The target was a jacalin-type lectin domain-containing protein from Sistotremastrum.

Target sequence: MPEIHGTLFLDGKNLAGNFQLNPIKTFVFDGSIGTAIIKESIHTPAVLIYENENQLRGVHKFQAVFGHTQVTVTIDDGVKFSGKINKPFGPIITAHGEGRWATYHPAAQTTLTVQESDN

Starting nanobody binder, numbered sequentially rather than by an antibody scheme: QVQLQESGGGSVQAGGSLKLSCAASGRTSSPYNMGWFRQAPGQDREFVATIYWSGYTRYADSVKGRFTISRDNAKNTGYLQMNSLKPEDTAVYYCAAQYLRRGSPRDFTTYWGQGTQVTVSS

Folding the sequences together gives this model.
């Protein structure tokens, strides 16, 4: 199964993932959980597992499991991403939601630039 | 604030080897992912390989088994070992790094090197 490394985000009801295929092609999943609220914010390294790139498109329903040592998101077509957490949340929590994939890449041009990003 | 400098390009006969380096400088204390791309004259830019901060790697099918990407995080340097080179590998090779700036899934920046020429003669 192919995998892409990235970052899992949770802030309030917003659950998201940023998965960089390479520095010029990034898949972002923007989701919202509807049945549970986690008070802590999460920003943690994550791994996306998929069968083919065509799955990383469109709107999907998902389940999120907030376990003792990791958060796992399972999308309705079998795509999964998970990230470890630094401390347990307490009891295991299952939430459901809906989200959308977006693909980001630089322009399809031949021009390259070096950019500052931290100021 | 991150600058990338490639080195190690040059000319080589088909079947030969080259090792490219990409040194990152500036603000490099945060994790970042690194990759190599190439562009031949008149062609679109092509993905070659990427290495994540974790050490996990991905390759284009055209280079699998011949190229190896690696990194030394203590030196902030990535490498591309290119073996069994073919004339089709002739291109300008660019390194790139992606840095996630904030706690937002869409707030990221990609930095690019200026490129190093690789020429493979038959």
């Amino acid at each position: 199964m192919p995998e892409i490394h990235g970052t899992l985000f949770l802030d309030g009801k917003n659950l998201a993932g940023n998965f960089q295929l390479n520095p010029i092609k990034t898949f972002v999943f923007d989701g919202s959980i509807g049945t549970a609220i986690i008070k802590e914010s999460i920003h943690t390294p994550a791994v996306l597992i998929y069968e083919n790139e065509n799955q990383l498109r469109g709107v999907h329903k998902f389940q999120a499991v907030f376990g003792h040592t990791q958060v796992t998101v399972t999308i309705d077509d079998g795509v999964k991403f998970s990230g470890k957490i630094n401390k347990p949340f307490g009891p295991i929590i299952t939430a459901h939601g809906e989200g959308r994939w977006a693909t980001y890449h630089p322009a399809a041009q031949t021009t390259l630039t070096v950019q500052e990003s931290d100021n | 604030q991150v600058q990338l400098q490639e080195s190690g390009g040059g000319s080589v006969q088909a079947g030969g080897s080259l090792k490219l380096s990409c040194a990152a400088s500036g603000r490099t204390s945060s994790p970042y992912n690194m990759g190599w791309f190439r562009q031949a004259p008149g062609q679109d830019r092509e993905f070659v390989a990427t290495i994540y901060w974790s050490g996990y790697t991905r390759y284009a099918d055209s280079v699998k088994g011949r190229f190896t990407i690696s990194r030394d995080n203590a030196k902030n340097t990535g490498y591309l070992q290119m073996n069994s080179l073919k004339p089709e590998d002739t291109a300008v090779y660019y390194c790139a790094a992606q840095y996630l700036r904030r706690g937002s899934p869409r707030d990221f920046t990609t930095y690019w090197g200026q490129g190093t020429q690789v020429t493979v003669s038959s």

All structures and binding effects described here, however reasonable they look, were computed rather than measured.

## Trial 1

The first swaps were Y32->Q + Y52->H. The binder's Y32, in CDR1, had no stable contact, while Y52, in CDR2, lay against target H5 and Q20 and hydrogen-bonded to the Q20 backbone. The variant came out far ahead in the prediction and became the running best.

Q32 now rested on target Q20, and H52 hydrogen-bonded to Q20 and the backbone of H5. Smaller polar side chains may suit this polar patch, though neither swap could be credited alone.

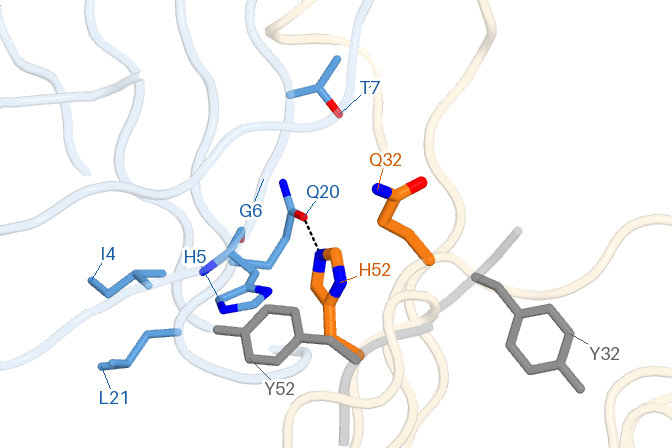
Y52->H and Y32->Q near target H5 and Q20, with old side chains gray, new ones orange and target residues blue. Here and below, any dashes link polar atoms that lie close in one sampled model; only those that persist from model to model count as bonds in the text.

## Trial 2

P105->A + T109->S changed CDR3. The binder's P105 touched target F9 and A16 and made a backbone hydrogen bond to N18; T109 had no lasting partner. By the model, the variant was less likely to bind.

A105 kept target F9 and N18 but lost A16, and S109 remained unengaged. Binder H52 also lost both hydrogen bonds, which may have outweighed new bonds to target Q20 elsewhere.

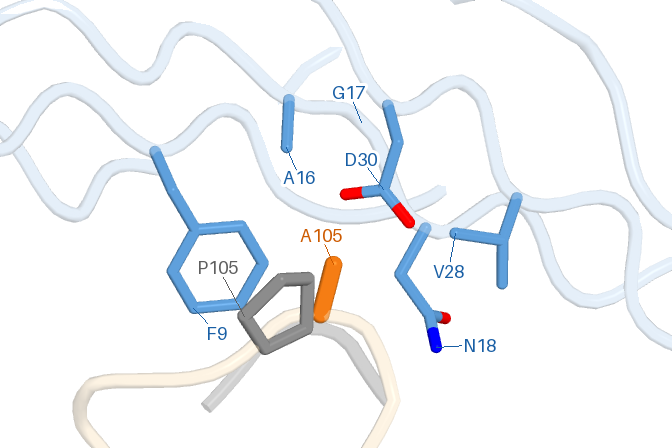
P105->A near target F9, A16 and N18.

## Trial 3

Next came G35->R + R58->S + F108->G. In the binder, G35 (CDR1) grazed target P23, R58 (CDR2) lay against L21, and F108 (CDR3) covered T26 and Y104. This design was far inferior by the score.

No reliable pose emerged, so there were no new contacts to interpret. Crowding at binder position 35 and the loss of two large side chains were both possible causes.

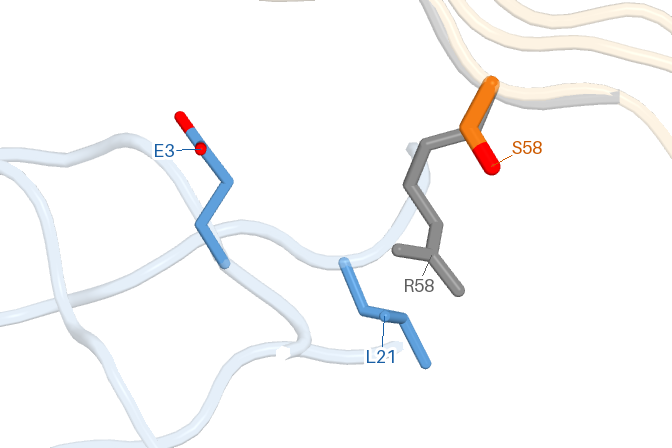
R58->S near target E3 and L21, with the variant laid onto the earlier pose.

## Trial 4

T50->W + F108->H replaced the binder's CDR2 contact with target N22 and its CDR3 contact with T26 and Y104. The pair was expected to reduce affinity greatly.

Again the model could not place the binder with confidence. Tryptophan may have been too bulky, or histidine too polar to substitute for phenylalanine.

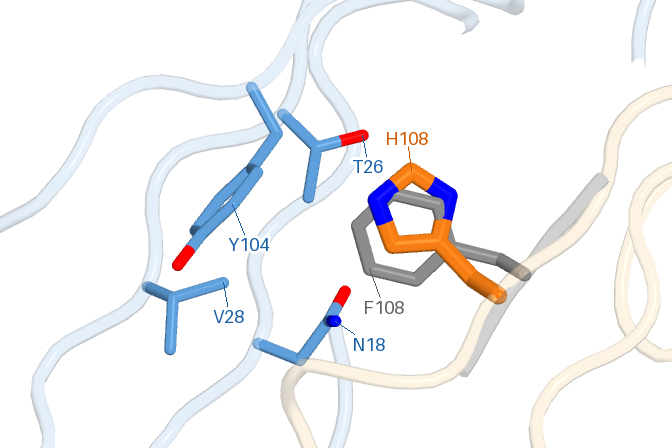
F108->H near target T26 and Y104.

## Trial 5

This trial combined W53->E + Q98->L + P105->A. The binder's W53 (CDR2) rested on target P45, Q98 (CDR3) touched P23 and hydrogen-bonded to T26, and P105 met F9, A16 and N18. The combination was superior by the score and became the running best.

L98 fitted against target Q20 and P23, E53 only brushed T7, and A105 retained F9 and N18. Binder L100 gained contact with target F9, although H52 lost its hydrogen bonds. Better nonpolar packing by CDR3 may explain the gain. P105->A had now appeared in both a loss and a win, leaving its own effect uncertain.

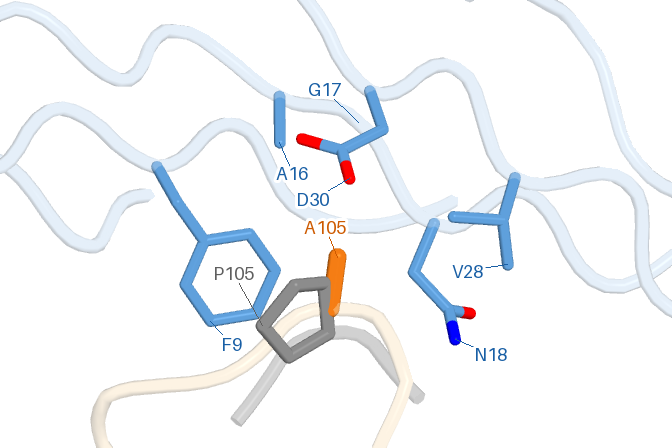
P105->A beside target F9, A16 and N18.

## Trial 6

L100->F + S104->R + F108->P all fell in CDR3. The binder's L100 touched target T7, F9 and N18, S104 skimmed F9, and F108 lay on T26 and Y104. The variant fell far behind in the prediction.

The pose shifted. F100 met target N18 and Q20 instead of T7 and F9, R104 found no partner, and P108 kept only Y104. The loop had probably lost its fit around target F9 and T26.

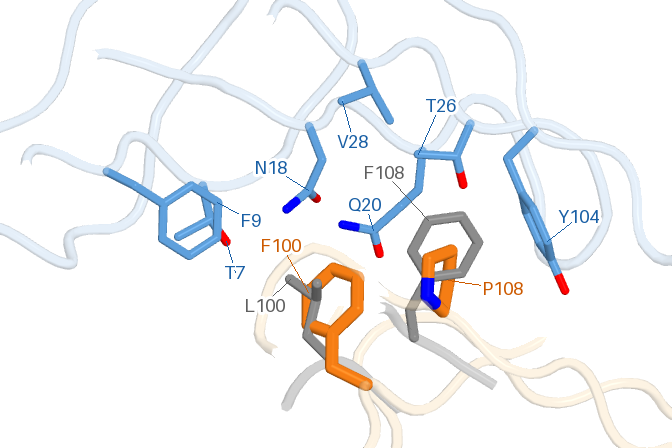
L100->F and F108->P near target F9, N18, T26 and Y104.

## Trial 7

The swaps were H52->N + R58->I + A105->I. The binder's H52 lay on target H5 and G6, R58 touched L21 and hydrogen-bonded to the E3 backbone, and A105 met F9 and N18. The model judged binding much less likely.

I105 added target A16, V28 and D30, but N52 and I58 scarcely reached the target. Binder S54 lost its bond to target H5, and L100 lost F9 and N18. Extra packing at one position apparently could not repay losses in both loops.

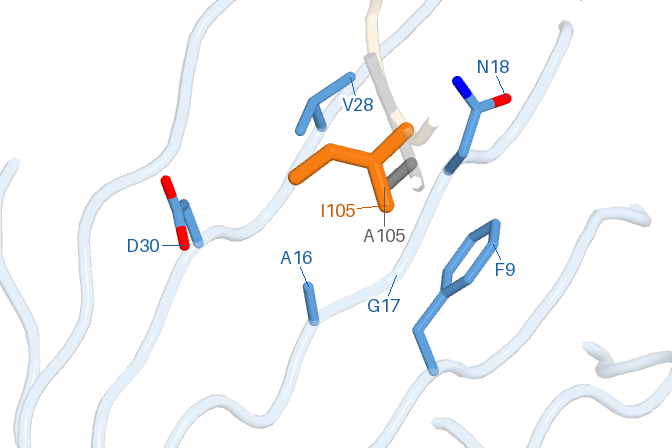
A105->I near target F9, A16, V28 and D30.

## Trial 8

S54->E + L100->V altered the binder's CDR2 hydrogen bond to target H5 and its CDR3 contact with T7, F9 and N18. These swaps were expected to reduce affinity.

E54 lay against target P45 without the H5 bond, and V100 reached only F9. Valine was probably too short to span leucine's patch, while glutamate lacked serine's compact reach to its partner.

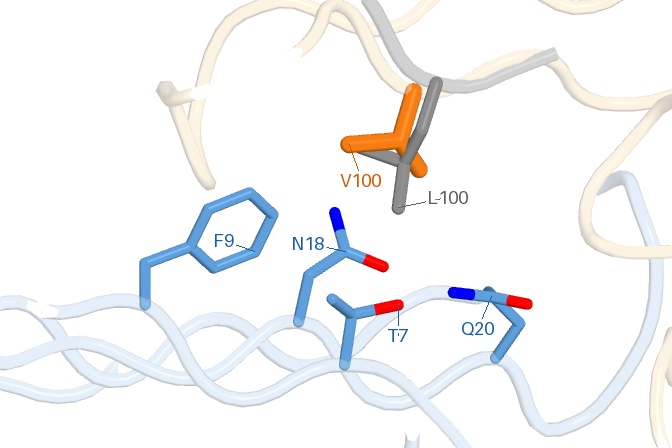
L100->V near target T7, F9 and N18.

## Trial 9

L98->N + R106->T + F108->P returned to CDR3. The binder's L98 touched target Q20 and P23, R106 formed a salt bridge with D30, and F108 covered T26 and Y104. By the score, the result was greatly inferior.

In a shifted pose, N98 hydrogen-bonded to target Q20 and still touched P23, but T106 and P108 made no stable contacts. Losing a charge pair and an aromatic contact together probably loosened the loop.

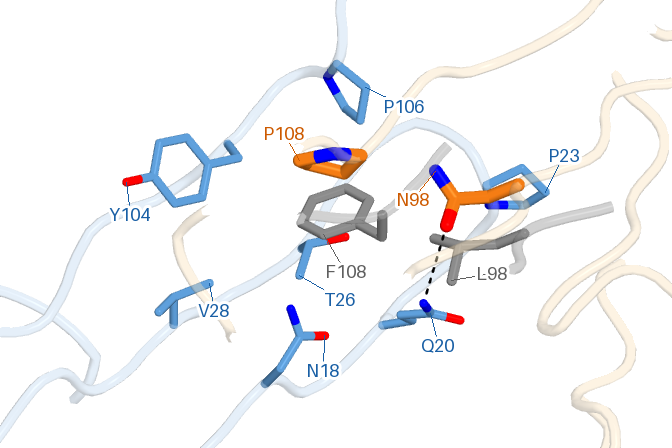
F108->P and L98->N near target Q20, P23, T26 and Y104.

## Trial 10

Q32->S + G103->T changed two lightly engaged binder residues: Q32 now only grazed target Q20, and G103, in CDR3, brushed F9 and H43. The pair was expected to enhance affinity and became the running best.

S32 hydrogen-bonded to target Q20. T103 still only skimmed F9, but its binder neighbor R102 gained a hydrogen bond to target H43. The new bonds could explain the gain, and replacing a flexible glycine may have steadied the loop.

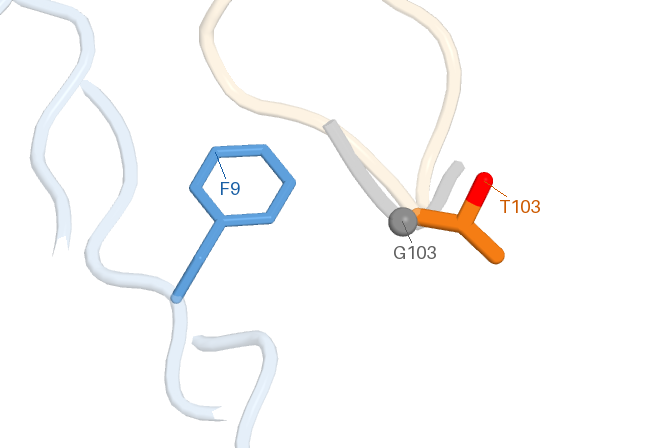
G103->T near target F9.

## Trial 11

G35->F + S104->L enlarged two binder residues that lightly touched target P23 and F9, respectively. The variant was far less likely to bind, by the model.

F35 pressed against target Q20 through P23, while L104 added little. The pose shifted, and binder N33 lost its hydrogen bonds and packing with target Q20. As may have happened with arginine, a large side chain at binder position 35 seemed to disturb a close fit.

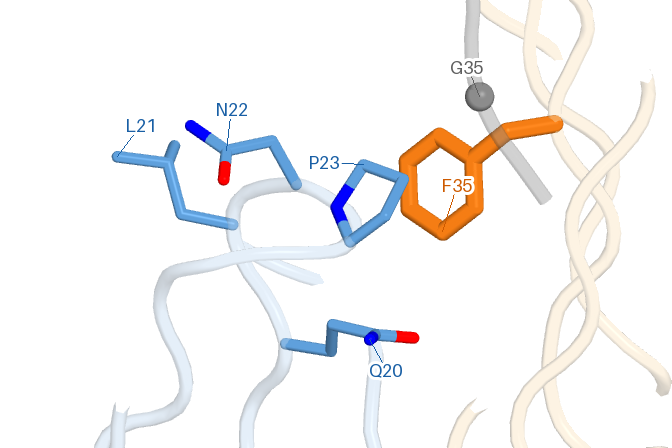
G35->F beside target Q20, L21, N22 and P23.

## Trial 12

N33->V + R58->Y followed. The binder's N33, in CDR1, hydrogen-bonded to the backbone and side chain of target Q20 and also touched N22 and P23; R58 lay on L21. The prediction put this variant far behind.

The binder adopted a different pose, with Y58 bonding to the backbone of target Q20 and L21 and V33 merely touching Q20. Valine's side chain cannot hydrogen-bond, so the swap may have removed an anchor for the original orientation.

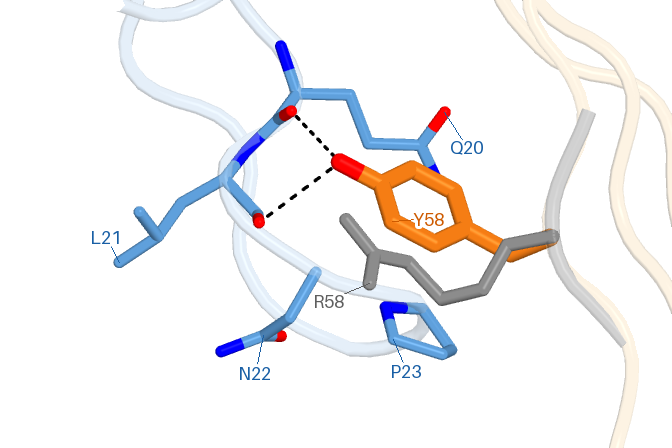
R58->Y near target Q20 through P23, with the old binder laid onto the new pose.

## Trial 13

S54->Y + R58->Y put tyrosines where the binder's CDR2 hydrogen-bonded to target H5 and touched L21. A large reduction in affinity was expected.

Y54 rested on target P45, Y58 had no stable partner, and binder Y56 lost target E3. Like glutamate earlier, tyrosine at position 54 gave up the H5 bond, suggesting that this spot needed serine's small size.

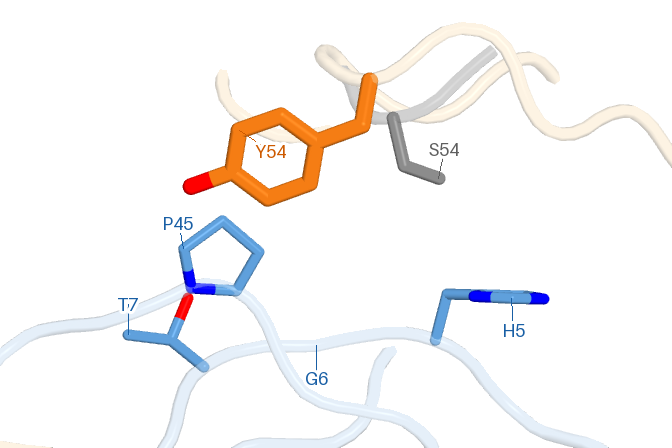
S54->Y near target H5 and P45.

## Trial 14

H52->Y + A105->P + T109->Y restored two starting residues and changed a third. The binder's H52 touched target H5, A105 met F9 and N18, and T109 was unengaged. The design was inferior by the score.

Y52 added target I4 and Q20, P105 regained A16, and Y109 just reached L112. Binder R102, however, lost its hydrogen bond to target H43, a possible cost despite the broader packing.

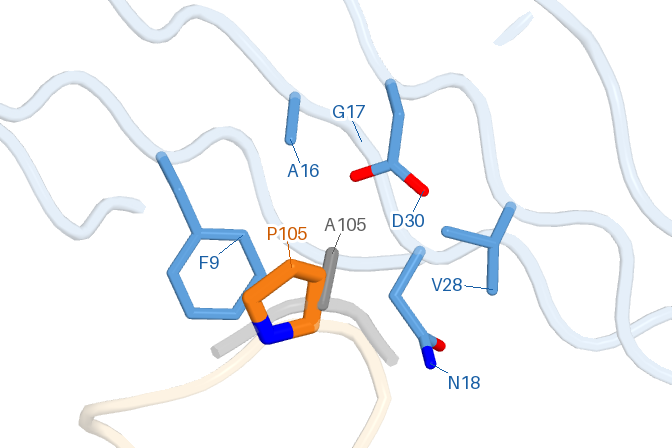
A105->P near target F9, A16 and N18.

## Trial 15

L100->I + R102->Q made modest changes to CDR3, where the binder's L100 touched target F9 and N18 and R102 both lay against and hydrogen-bonded to H43. Binding became less likely, by the model.

I100 kept the same partners, and Q102 touched target H43 without bonding to it. The missing bond was the clearest explanation, although isoleucine's different shape might also have mattered.

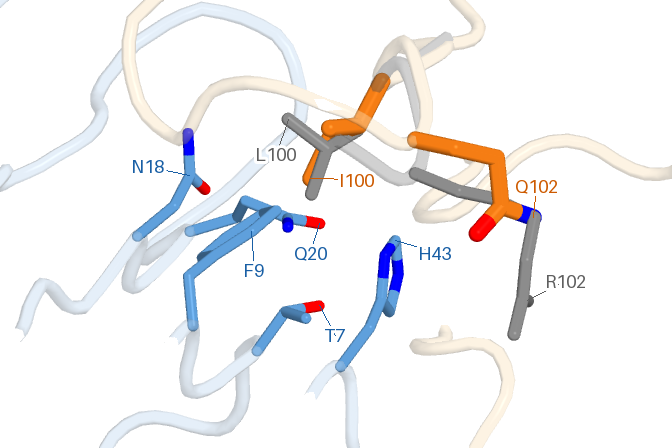
L100->I and R102->Q near target F9, N18 and H43.

## Trial 16

In Y56->D + T110->L, the binder's Y56 (CDR2) had covered target E3 and H5, while T110 (CDR3) had touched P23 and P106 and hydrogen-bonded to the P23 backbone. The variant came out behind in the prediction.

D56 retained only target H5, and its charge may have been unwelcome near E3. L110 still met both target prolines but lacked a hydroxyl to make the backbone bond.

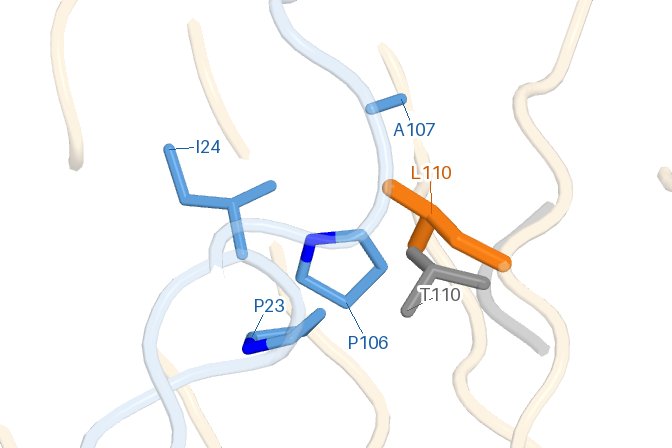
T110->L near target P23 and P106.

## Trial 17

The swaps were Y56->S + T103->I + A105->G. The binder's Y56 lay on target E3 and H5, T103 grazed F9, and A105 touched F9 and bonded to N18. The score ranked this design as far inferior.

S56 hydrogen-bonded to target H5 but lost E3, I103 made only glancing contacts, and G105 kept the N18 bond but lost F9. Binder R102 also lost its bond to target H43. Thinner packing and a more flexible CDR3 were plausible causes.

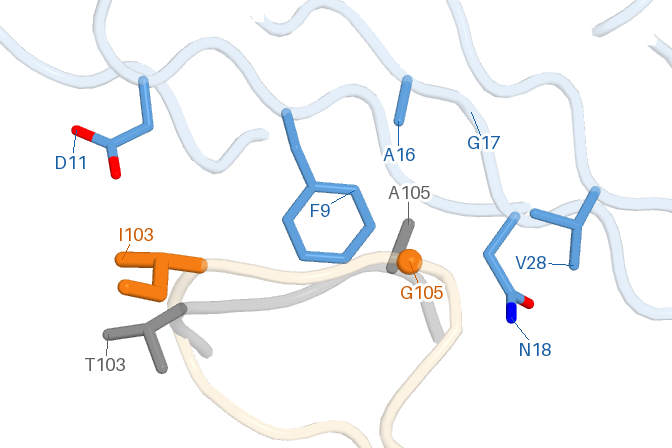
A105->G and T103->I near target F9, D11 and N18.

## Trial 18

H52->Y + A105->P repeated trial 14 without the swap at position 109, replacing binder residues that touched target H5 and target F9 and N18, respectively. The pair was expected to reduce affinity.

Y52 and P105 again broadened their contacts, and binder R102 again lost its bond to target H43. The two reversions were therefore enough for a predicted loss, though their separate shares remained unknown.

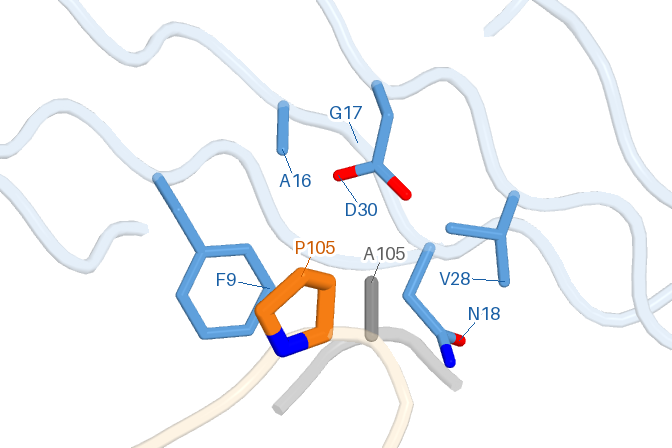
A105->P beside target F9, A16 and N18.

## What the predictions favored

The overall best came from trial 10. It carried Y32->S + Y52->H + W53->E + Q98->L + G103->T + P105->A, had a confidently modelled interface, and came out far ahead of the start in the prediction.

Its sequence: QVQLQESGGGSVQAGGSLKLSCAASGRTSSPSNMGWFRQAPGQDREFVATIHESGYTRYADSVKGRFTISRDNAKNTGYLQMNSLKPEDTAVYYCAALYLRRTSARDFTTYWGQGTQVTVSS

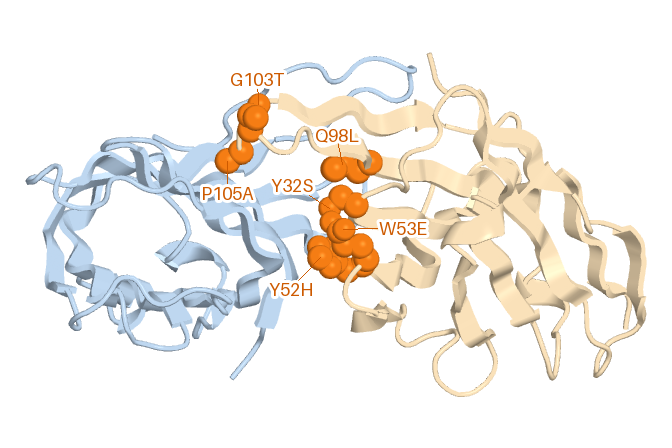
The whole final complex, with the target pale blue, the binder pale orange and side chains that differ from the start as orange spheres.

Because every trial combined swaps, preferences at single positions remained inferences. Around target Q20 through I24, the predictions favored small hydrogen-bonding side chains at binder S32, N33 and T110, with nonpolar packing from L98 and the untested framework residues F37, F47 and W112. Along target E3, H5 and L21, they favored a compact ring at binder H52, a small hydroxyl at S54, an aromatic at Y56 and the long side chain of R58.

In CDR3, they favored leucine at 100 and alanine at 105 against target F9 and N18, and phenylalanine at 108 against target T26 and Y104. Arginines at binder 102 and 106 supplied the hydrogen bond to target H43 and the salt bridge to D30.

The predictions argued against bulk at binder positions 35, 50, 54 and 104, against replacing R58 or F108, and against added packing bought at the expense of established hydrogen bonds.